# Side-chain changes in a minibinder against a Parvibaculum PAS domain-containing protein

The binder covers a largely hydrophobic patch, bordered by arginines, on a PAS domain-containing protein from Parvibaculum. Helical residues form most of this surface, and a strand and nearby loops complete it. All structures and outcomes described here are computational predictions, and none has been measured.

Target sequence: MAFDDLLMRISNKALRDVAIHWNEARGQRRMPGWSDISPRAIARHLPLIWSWKYDALADVFIGRLAGEEIVQAFGENLRGKTGEEFFKNRGGEVLLARHRRVVTEPAIYHGQGAVFAHARRIVMGERIILPLAEDGEEGDGILGVTIYNFTDAGDDGGTSREDYAAEKGEFIPL

Starting binder, 80 residues: MSSPPATDERFEDLARRLKAASTDETIDAAFGELDQILRDGRAQGYTKEEVFARLEKYYRKAPGKGRFSVESIQAFYEDH

In silico complex, binder last:
């Protein structure tokens, strides 16, 4: 899938704006480094932005940044925590596997639907996860943007595990 | 050994603007001023950490909740 086709599938403006900047920042490389991402270019979306460093030798994600809406959604900040610590009680194996695919293949992830399910509450939304590499080749981090539509929380009557797996996502190979 | 009044007022004004910023134009103007303060601070021998610590002091006092935290802004600028 070409990057322009991905942009057409993204419905939220913040996700689209950050994806456009990421694409511009990488230039001719497969991915930009974190240092290539301009704070000023996407500062207006910082509340929805999150990022992890990735140590490929240890196969460990370490929290870099979370905007205020991300912190409020999880009830804690990811900064300075390992991915295993942060996701331990939150269905972490699926989320970590997703992040590993993004950073190692590398690929872009785009998903929408039930992006959060906790305490019988389903929160609908949309997310994009973009790989990073300072050398442009070996993935060393991820940049994510998530919009949570808290006002779209539905009735609790269909909250089986199968209903929770309603997020539809795809990986776009780089 | 007191700070120049204009310097403290500059941080206080930036803090209020960051807390109040809600449009693309006001957000860009606030971050543009932050960039200038970082440049001016570096020229005067201040680190980014010292600039953000001073900004945090005024940000906590500024009225309103705001959509940003100084912690997340600082984290974004850490490697830039």
């Amino acid at each position: 899938m070409a990057f322009d086709d991905l942009l057409m599938r993204i419905s939220n403006k913040a996700l689209r704006d950050v994806a456009i900047h990421w694409n511009e920042a990488r230039g001719q490389r497969r991915m930009p480094g974190w240092s290539d991402i301009s704070p000023r270019a996407i500062a207006r979306h910082l509340p929805l932005i999150w990022s992890w460093k990735y140590d490929a030798l240890a196969d460990v994600f370490i929290g870099r940044l979370a905007g205020e809406e991300i912190v409020q959604a999880f009830g804690e900040n990811l900064r300075g925590k390992t991915g295993e610590e942060f996701f331990k009680n939150r269905g972490g194996e699926v989320l970590l596997a997703r992040h590993r695919r993004v950073v190692t293949e590398p690929a872009i992830y785009h998903g929408q639907g039930a992006v959060f399910a906790h305490a019988r509450r389903i929160v609908m939304g949309e997310r994009i996860i973009l790989p990073l590499a300072e050398d442009g080749e070996e993935g060393d981090g991820i940049l994510g943007v998530t919009i949570y539509n808290f006002t779209d929380a539905g009735d609790d009557g269909g909250t089986s595990r199968e209903d929770y797996a309603a997020e539809k996502g795809e990986f776009i190979p780089l | 050994m007191s700070s120049p009044p204009a310097t403290d007022e500059r941080f206080e004004d930036l803090a209020r603007r960051l807390k109040a910023a809600s449009t693309d134009e006001t957000i860009d103007a606030a971050f543009g001023e932050l960039d200038q303060i970082l440049r001016d601070g570096r020229a005067q021998g201040y680190t980014k950490e010292e600039v953000f610590a001073r900004l945090e002091k005024y940000y906590r006092k500024a009225p309103g909740k705001g959509r940003f935290s100084v912690e997340s802004i600082q984290a974004f600028y850490e490697d830039h």

Binder helix 4 and its flanking loops lie across target Trp34, Pro39, Ile42, Leu46, Pro47 and Leu65, with target Arg79 at the edge. Binder helix 2 meets target Ala43 and forms salt bridges with target Arg40 and Arg44. All mutations are in the binder. Each design is made from and compared with the template, the best sequence so far.

## Helix 4 and the preceding loop

Design 1 carries R67P/A75V. Binder Arg67 rests against target Pro47, and binder Ala75 against target Leu65 and Arg79. Predicted binding is essentially unchanged, and the template is kept. The valine retains the alanine's partners, while the proline only grazes the target. Binder Glu78 loses its salt bridge to target Arg79, perhaps offset by a new one between binder Asp28 and target Arg44.

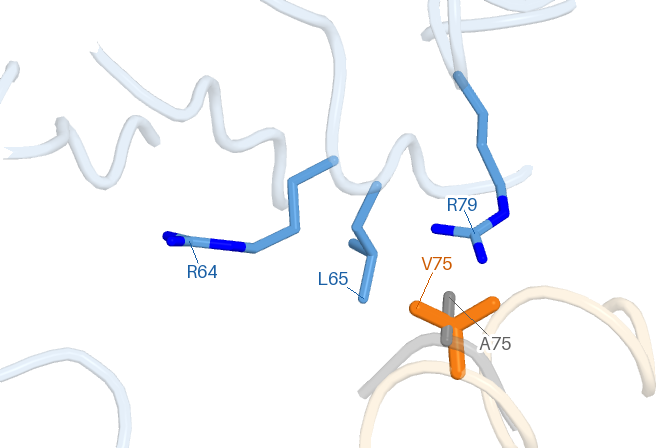
A75V beside target Arg64, Leu65 and Arg79, with the old side chain gray, the new one orange and target residues blue. Dashes in these pictures mark polar contacts in a single prediction; the text counts only contacts that most of the models share.

In design 2, F68G/A75G, the phenylalanine being replaced lies on target Leu46 and Pro47, and the alanine on target Leu65 and Arg79. Predicted binding is reduced. Binder Gly68 has no persistent contact and Gly75 only marginal ones. Lost hydrophobic burial and a more flexible backbone probably outweigh the hydrogen bonds gained elsewhere.

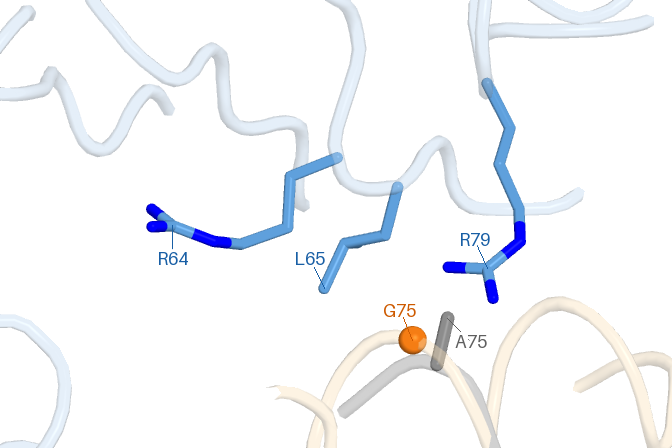
A75G with target Arg64, Leu65 and Arg79.

Design 3, R67Y/F76L, changes the arginine on target Pro47 and a phenylalanine surrounded by target Trp34, Ile37, Pro39, Ile42, Leu46 and Leu65. The pair is computed to be favorable, and this design becomes the template. The tyrosine stays on Pro47, while the leucine occupies the same pocket, exchanging target Ile37 for Ala43. Binder Glu78 gains a backbone hydrogen bond to target Trp34. Leucine may fit the pocket more easily, although the two mutations are not tested separately.

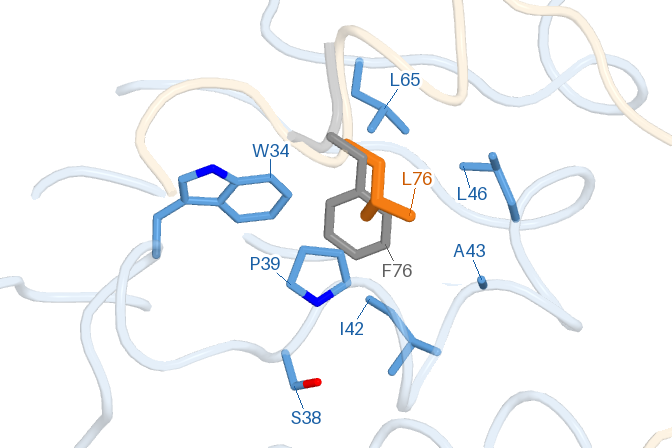
F76L among target Trp34, Pro39, Ile42, Ala43, Leu46 and Leu65.

## Helix 2, helix 4 and the C-terminal tail

Design 4 introduces A29E/Q74F. Binder Ala29 has no stable target partner, and Gln74 only brushes target Arg79. Predicted binding is about the same, so neither mutation is retained. The new side chains engage the target no more than the old ones, which probably explains why such different chemistry is tolerated.

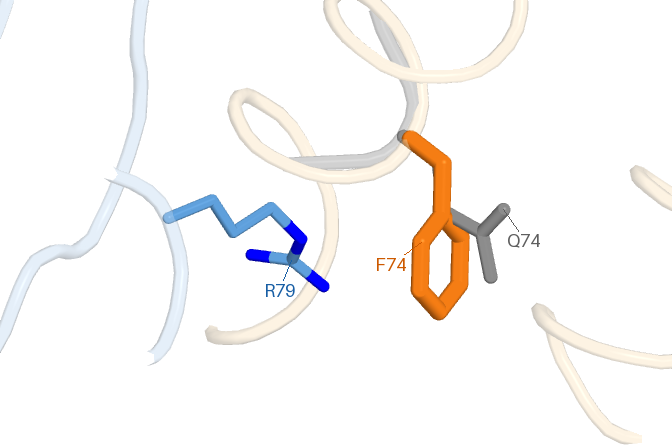
Q74F near target Arg79.

Design 5 combines F31L/H80F. Binder Phe31 covers target Ala43. The binder's terminal His80 touches target Trp34, Ser35 and Pro39 and hydrogen-bonds to the backbone of target Trp34 and Ile37. Predicted binding is much weaker. The leucine contacts target Arg40 instead of Ala43, and the terminal phenylalanine makes no lasting contact. A phenyl ring lacks histidine's hydrogen-bonding nitrogens, which plausibly releases the tail, but the change in helix 2 may also contribute.

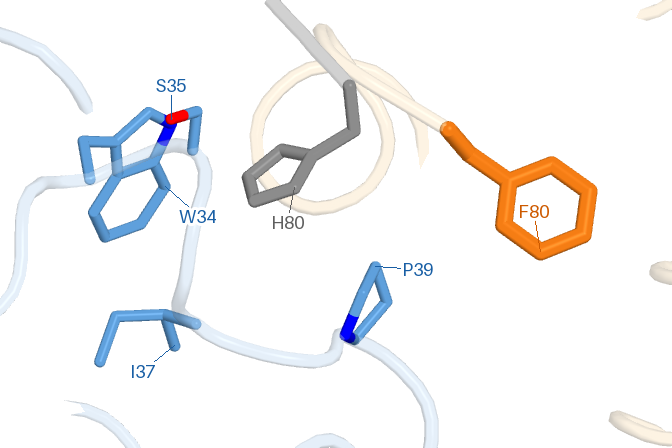
H80F with target Trp34, Ser35, Ile37 and Pro39.

Design 6, G41A/Y77F, replaces a helix 2 glycine that has no regular target contact and a tyrosine lying against target Pro39. It is computed to be unfavorable. The alanine is likewise unengaged and the phenylalanine still meets Pro39, so the contacts do not explain the result.

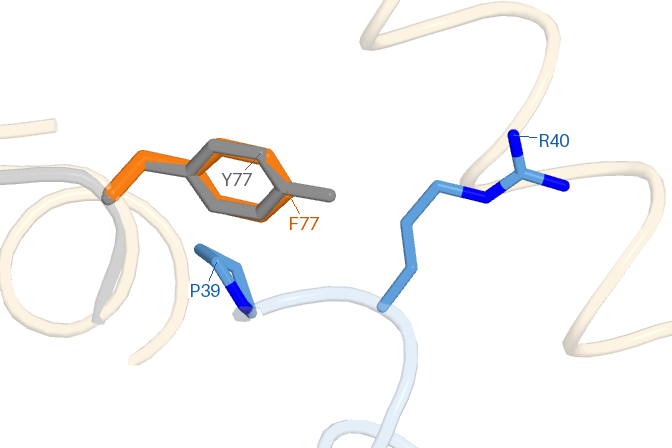
Y77F beside target Pro39 and Arg40.

In design 7, A75F/L76D alters the alanine next to target Leu65 and Arg79 and the leucine in the hydrophobic pocket. Predicted binding is greatly reduced. The binder cannot be placed reliably, so no new contacts can be assigned. The cost of burying a carboxylate among nonpolar side chains is a likely cause, though an effect of the phenylalanine is not excluded.

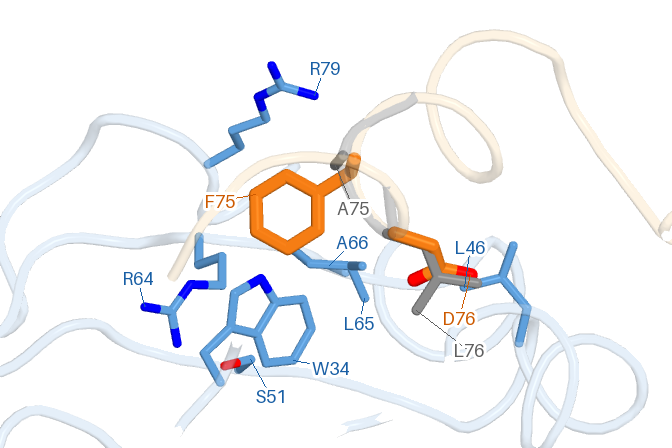
A75F/L76D laid onto the template's pose, with target Trp34, Leu46, Leu65 and Arg79 among the residues drawn.

Design 8 carries F31T/A75I, at positions that touch target Ala43 and the target Leu65/Arg79 pair, respectively. The combination is computed to be strongly unfavorable. The isoleucine keeps the alanine's partners, but the threonine scarcely reaches target Arg40 and Ala43, and binder Leu76 loses target Leu65. Together with design 5, this suggests a need for the aromatic ring at binder position 31, although both designs carry a second mutation.

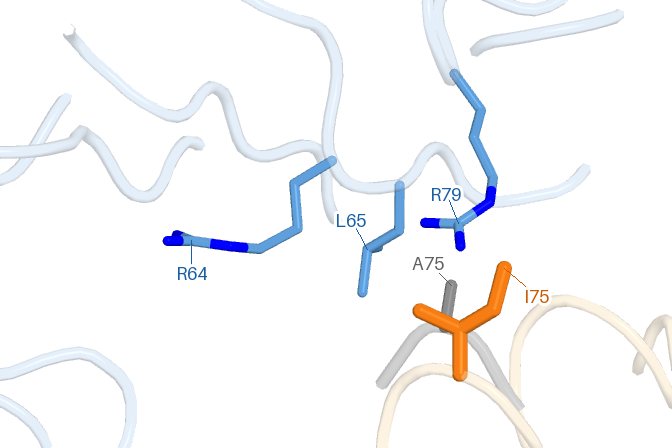
A75I with target Arg64, Leu65 and Arg79.

## The rim around target Asn77 and Arg79

Design 9 is A75Y/E78D. The alanine adjoins target Leu65 and Arg79, and the glutamate forms a salt bridge with that arginine and a backbone hydrogen bond with target Trp34. Predicted binding is roughly unchanged, and the template stands. Both replacements preserve these interactions, and binder Asp24 gains a salt bridge to target Lys13. Binder position 75 appears open enough to accept a large ring without clear benefit.

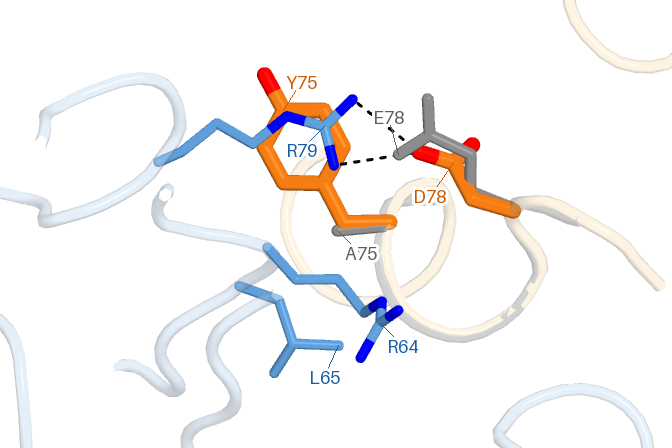
A75Y/E78D beside target Arg64, Leu65 and Arg79.

Design 10, E71A/I73V, shortens a glutamate that skims target Asn77 and Arg79 and an isoleucine resting on target Leu46. The pair is computed to be about neutral and is not carried forward. The valine still reaches Leu46, while the alanine has no consistent partner. The glutamate's slight contacts probably contribute little.

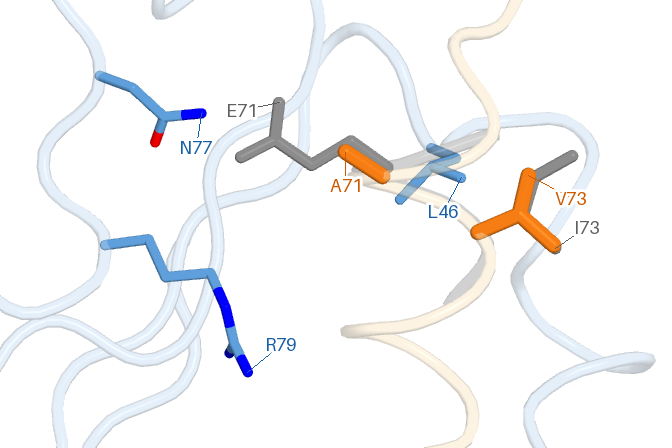
E71A/I73V with target Leu46, Asn77 and Arg79.

Design 11, Y67R/E71N, returns the tyrosine on target Pro47 to arginine and replaces the same loosely engaged glutamate. Predicted binding is improved, and the design becomes the template. The arginine maintains the Pro47 contact. Binder Asn71 hydrogen-bonds to target Asn77 and makes a backbone hydrogen bond with target Arg79, while binder Asp35 settles against target Arg40. An amide can both donate and accept hydrogen bonds, which may suit this polar rim, but its share of the gain is not isolated.

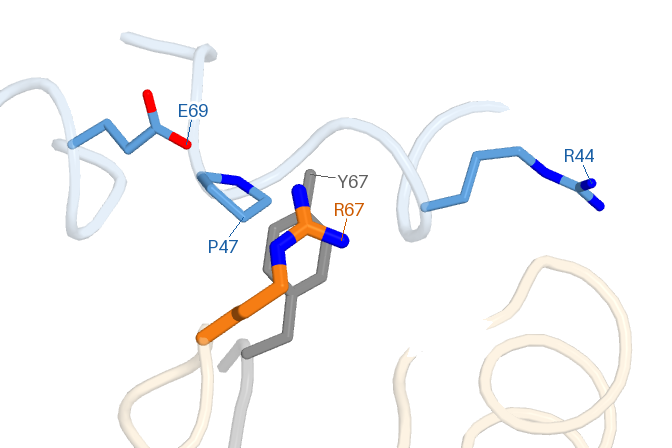
Y67R near target Arg44, Pro47 and Glu69.

## The hydrophobic pocket and the surface around target Pro39

In design 12, R67T/L76K replaces the arginine on target Pro47 and the pocket leucine. Predicted binding is far weaker. The threonine still meets Pro47. The lysine hydrogen-bonds to the backbone of target Trp34 and Ile37 but lacks the leucine's contacts with target Ile42, Ala43, Leu46 and Leu65. Alongside design 7, this suggests that the pocket accommodates neither charge well, even when new hydrogen bonds form.

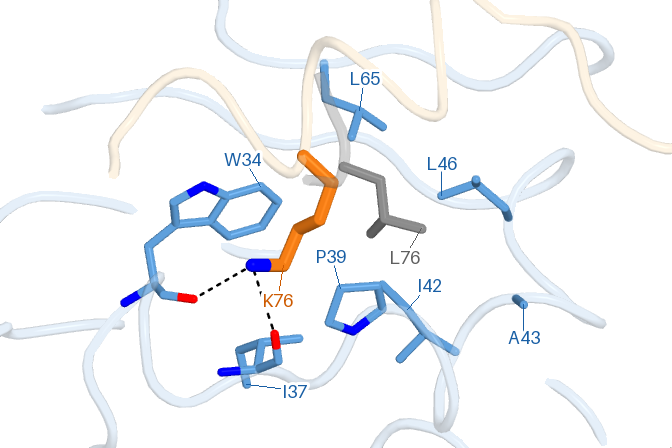
L76K among target Trp34, Ile37, Pro39, Ile42, Ala43, Leu46 and Leu65.

Design 13, F68A/L76V, changes the phenylalanine on target Leu46 and Pro47 together with the pocket leucine. It is computed to be unfavorable. The alanine touches only target Leu46, and the valine only target Pro39 and Leu46. Binder Asn71 also trades its hydrogen bond to target Asn77 for one to Arg79. Both replacements are nonpolar, so the likely problem is incomplete coverage of the patch.

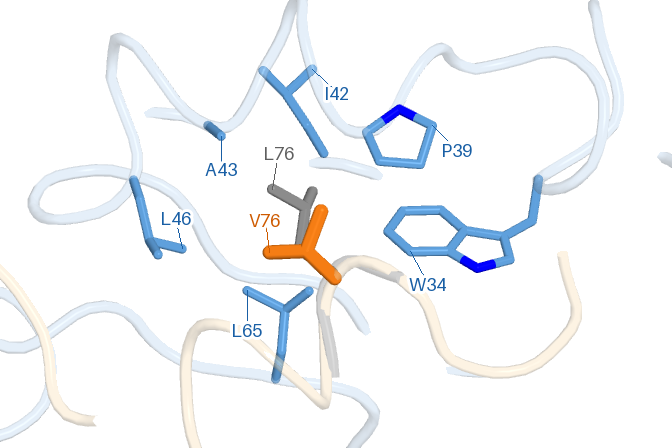
L76V with target Trp34, Pro39, Ile42, Ala43, Leu46 and Leu65.

Design 14 applies Y77P/H80W to the tyrosine on target Pro39 and the histidine bonded to the backbone of target Trp34 and Ile37. Predicted binding is weaker. The proline contacts target Trp34, Ile37 and Pro39, but the tryptophan finds no stable partner. As in design 5, a larger aromatic residue does not reproduce the histidine's hydrogen bonds. This loss may explain the outcome, and proline could also distort the end of helix 4.

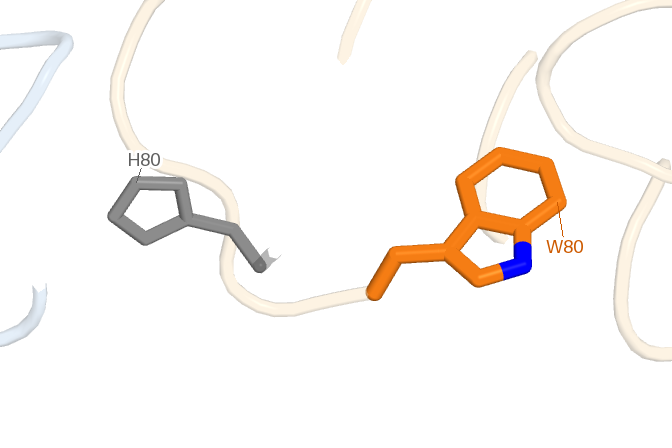
H80W with the old binder laid onto the new pose, where no target residue is near enough to be drawn.

Design 15, Y77F/E78P, changes the same tyrosine and the glutamate linked to target Trp34 and Arg79. Predicted binding is reduced. The phenylalanine remains on target Pro39, which the proline only grazes. Both of the glutamate's links disappear, as does the salt bridge from binder Asp35 to target Arg40. These losses are a plausible cause, but Y77F also occurs in design 6, so the tyrosine hydroxyl may matter too.

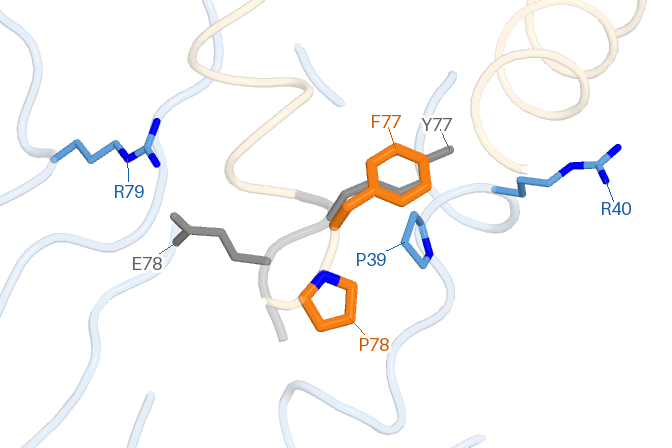
Y77F/E78P beside target Pro39, Arg40 and Arg79.

## The interface as a whole

Design 11 is the best overall, with a confidently modelled interface and stronger predicted binding than the starting binder. Because position 67 has returned to arginine, its net mutations are E71N/F76L.

Final binder: MSSPPATDERFEDLARRLKAASTDETIDAAFGELDQILRDGRAQGYTKEEVFARLEKYYRKAPGKGRFSVNSIQALYEDH

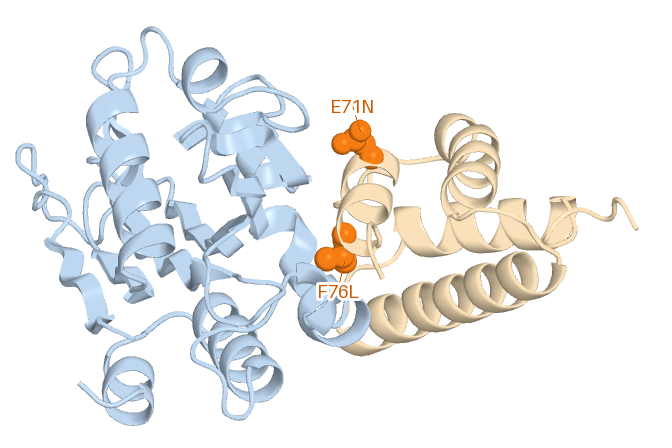
The final complex, with the target pale blue, the binder pale orange and the side chains that differ from the start as orange spheres.

The predictions favor a hydrophobic center held by polar contacts at its edges. On the binder, this means leucine at position 76 in the pocket, phenylalanine at 68 over target Leu46 and Pro47, and phenylalanine at 31 over target Ala43. Around these, they favor binder Asn71 facing target Asn77, binder Tyr77 on target Pro39, and binder His80 bonded to the target backbone. Acidic binder residues at 24, 28, 35 and 78 complement the bordering arginines. Binder positions 29, 67, 74 and 75 appear more permissive, and 73 and 78 accept conservative shortening.

Because the mutations come in pairs, these individual preferences remain inferences. On that basis, the predictions argue against a charge at binder position 76, undersized side chains at 31, 68 or 76, proline at 77 or 78, and a bulkier aromatic residue in place of binder His80.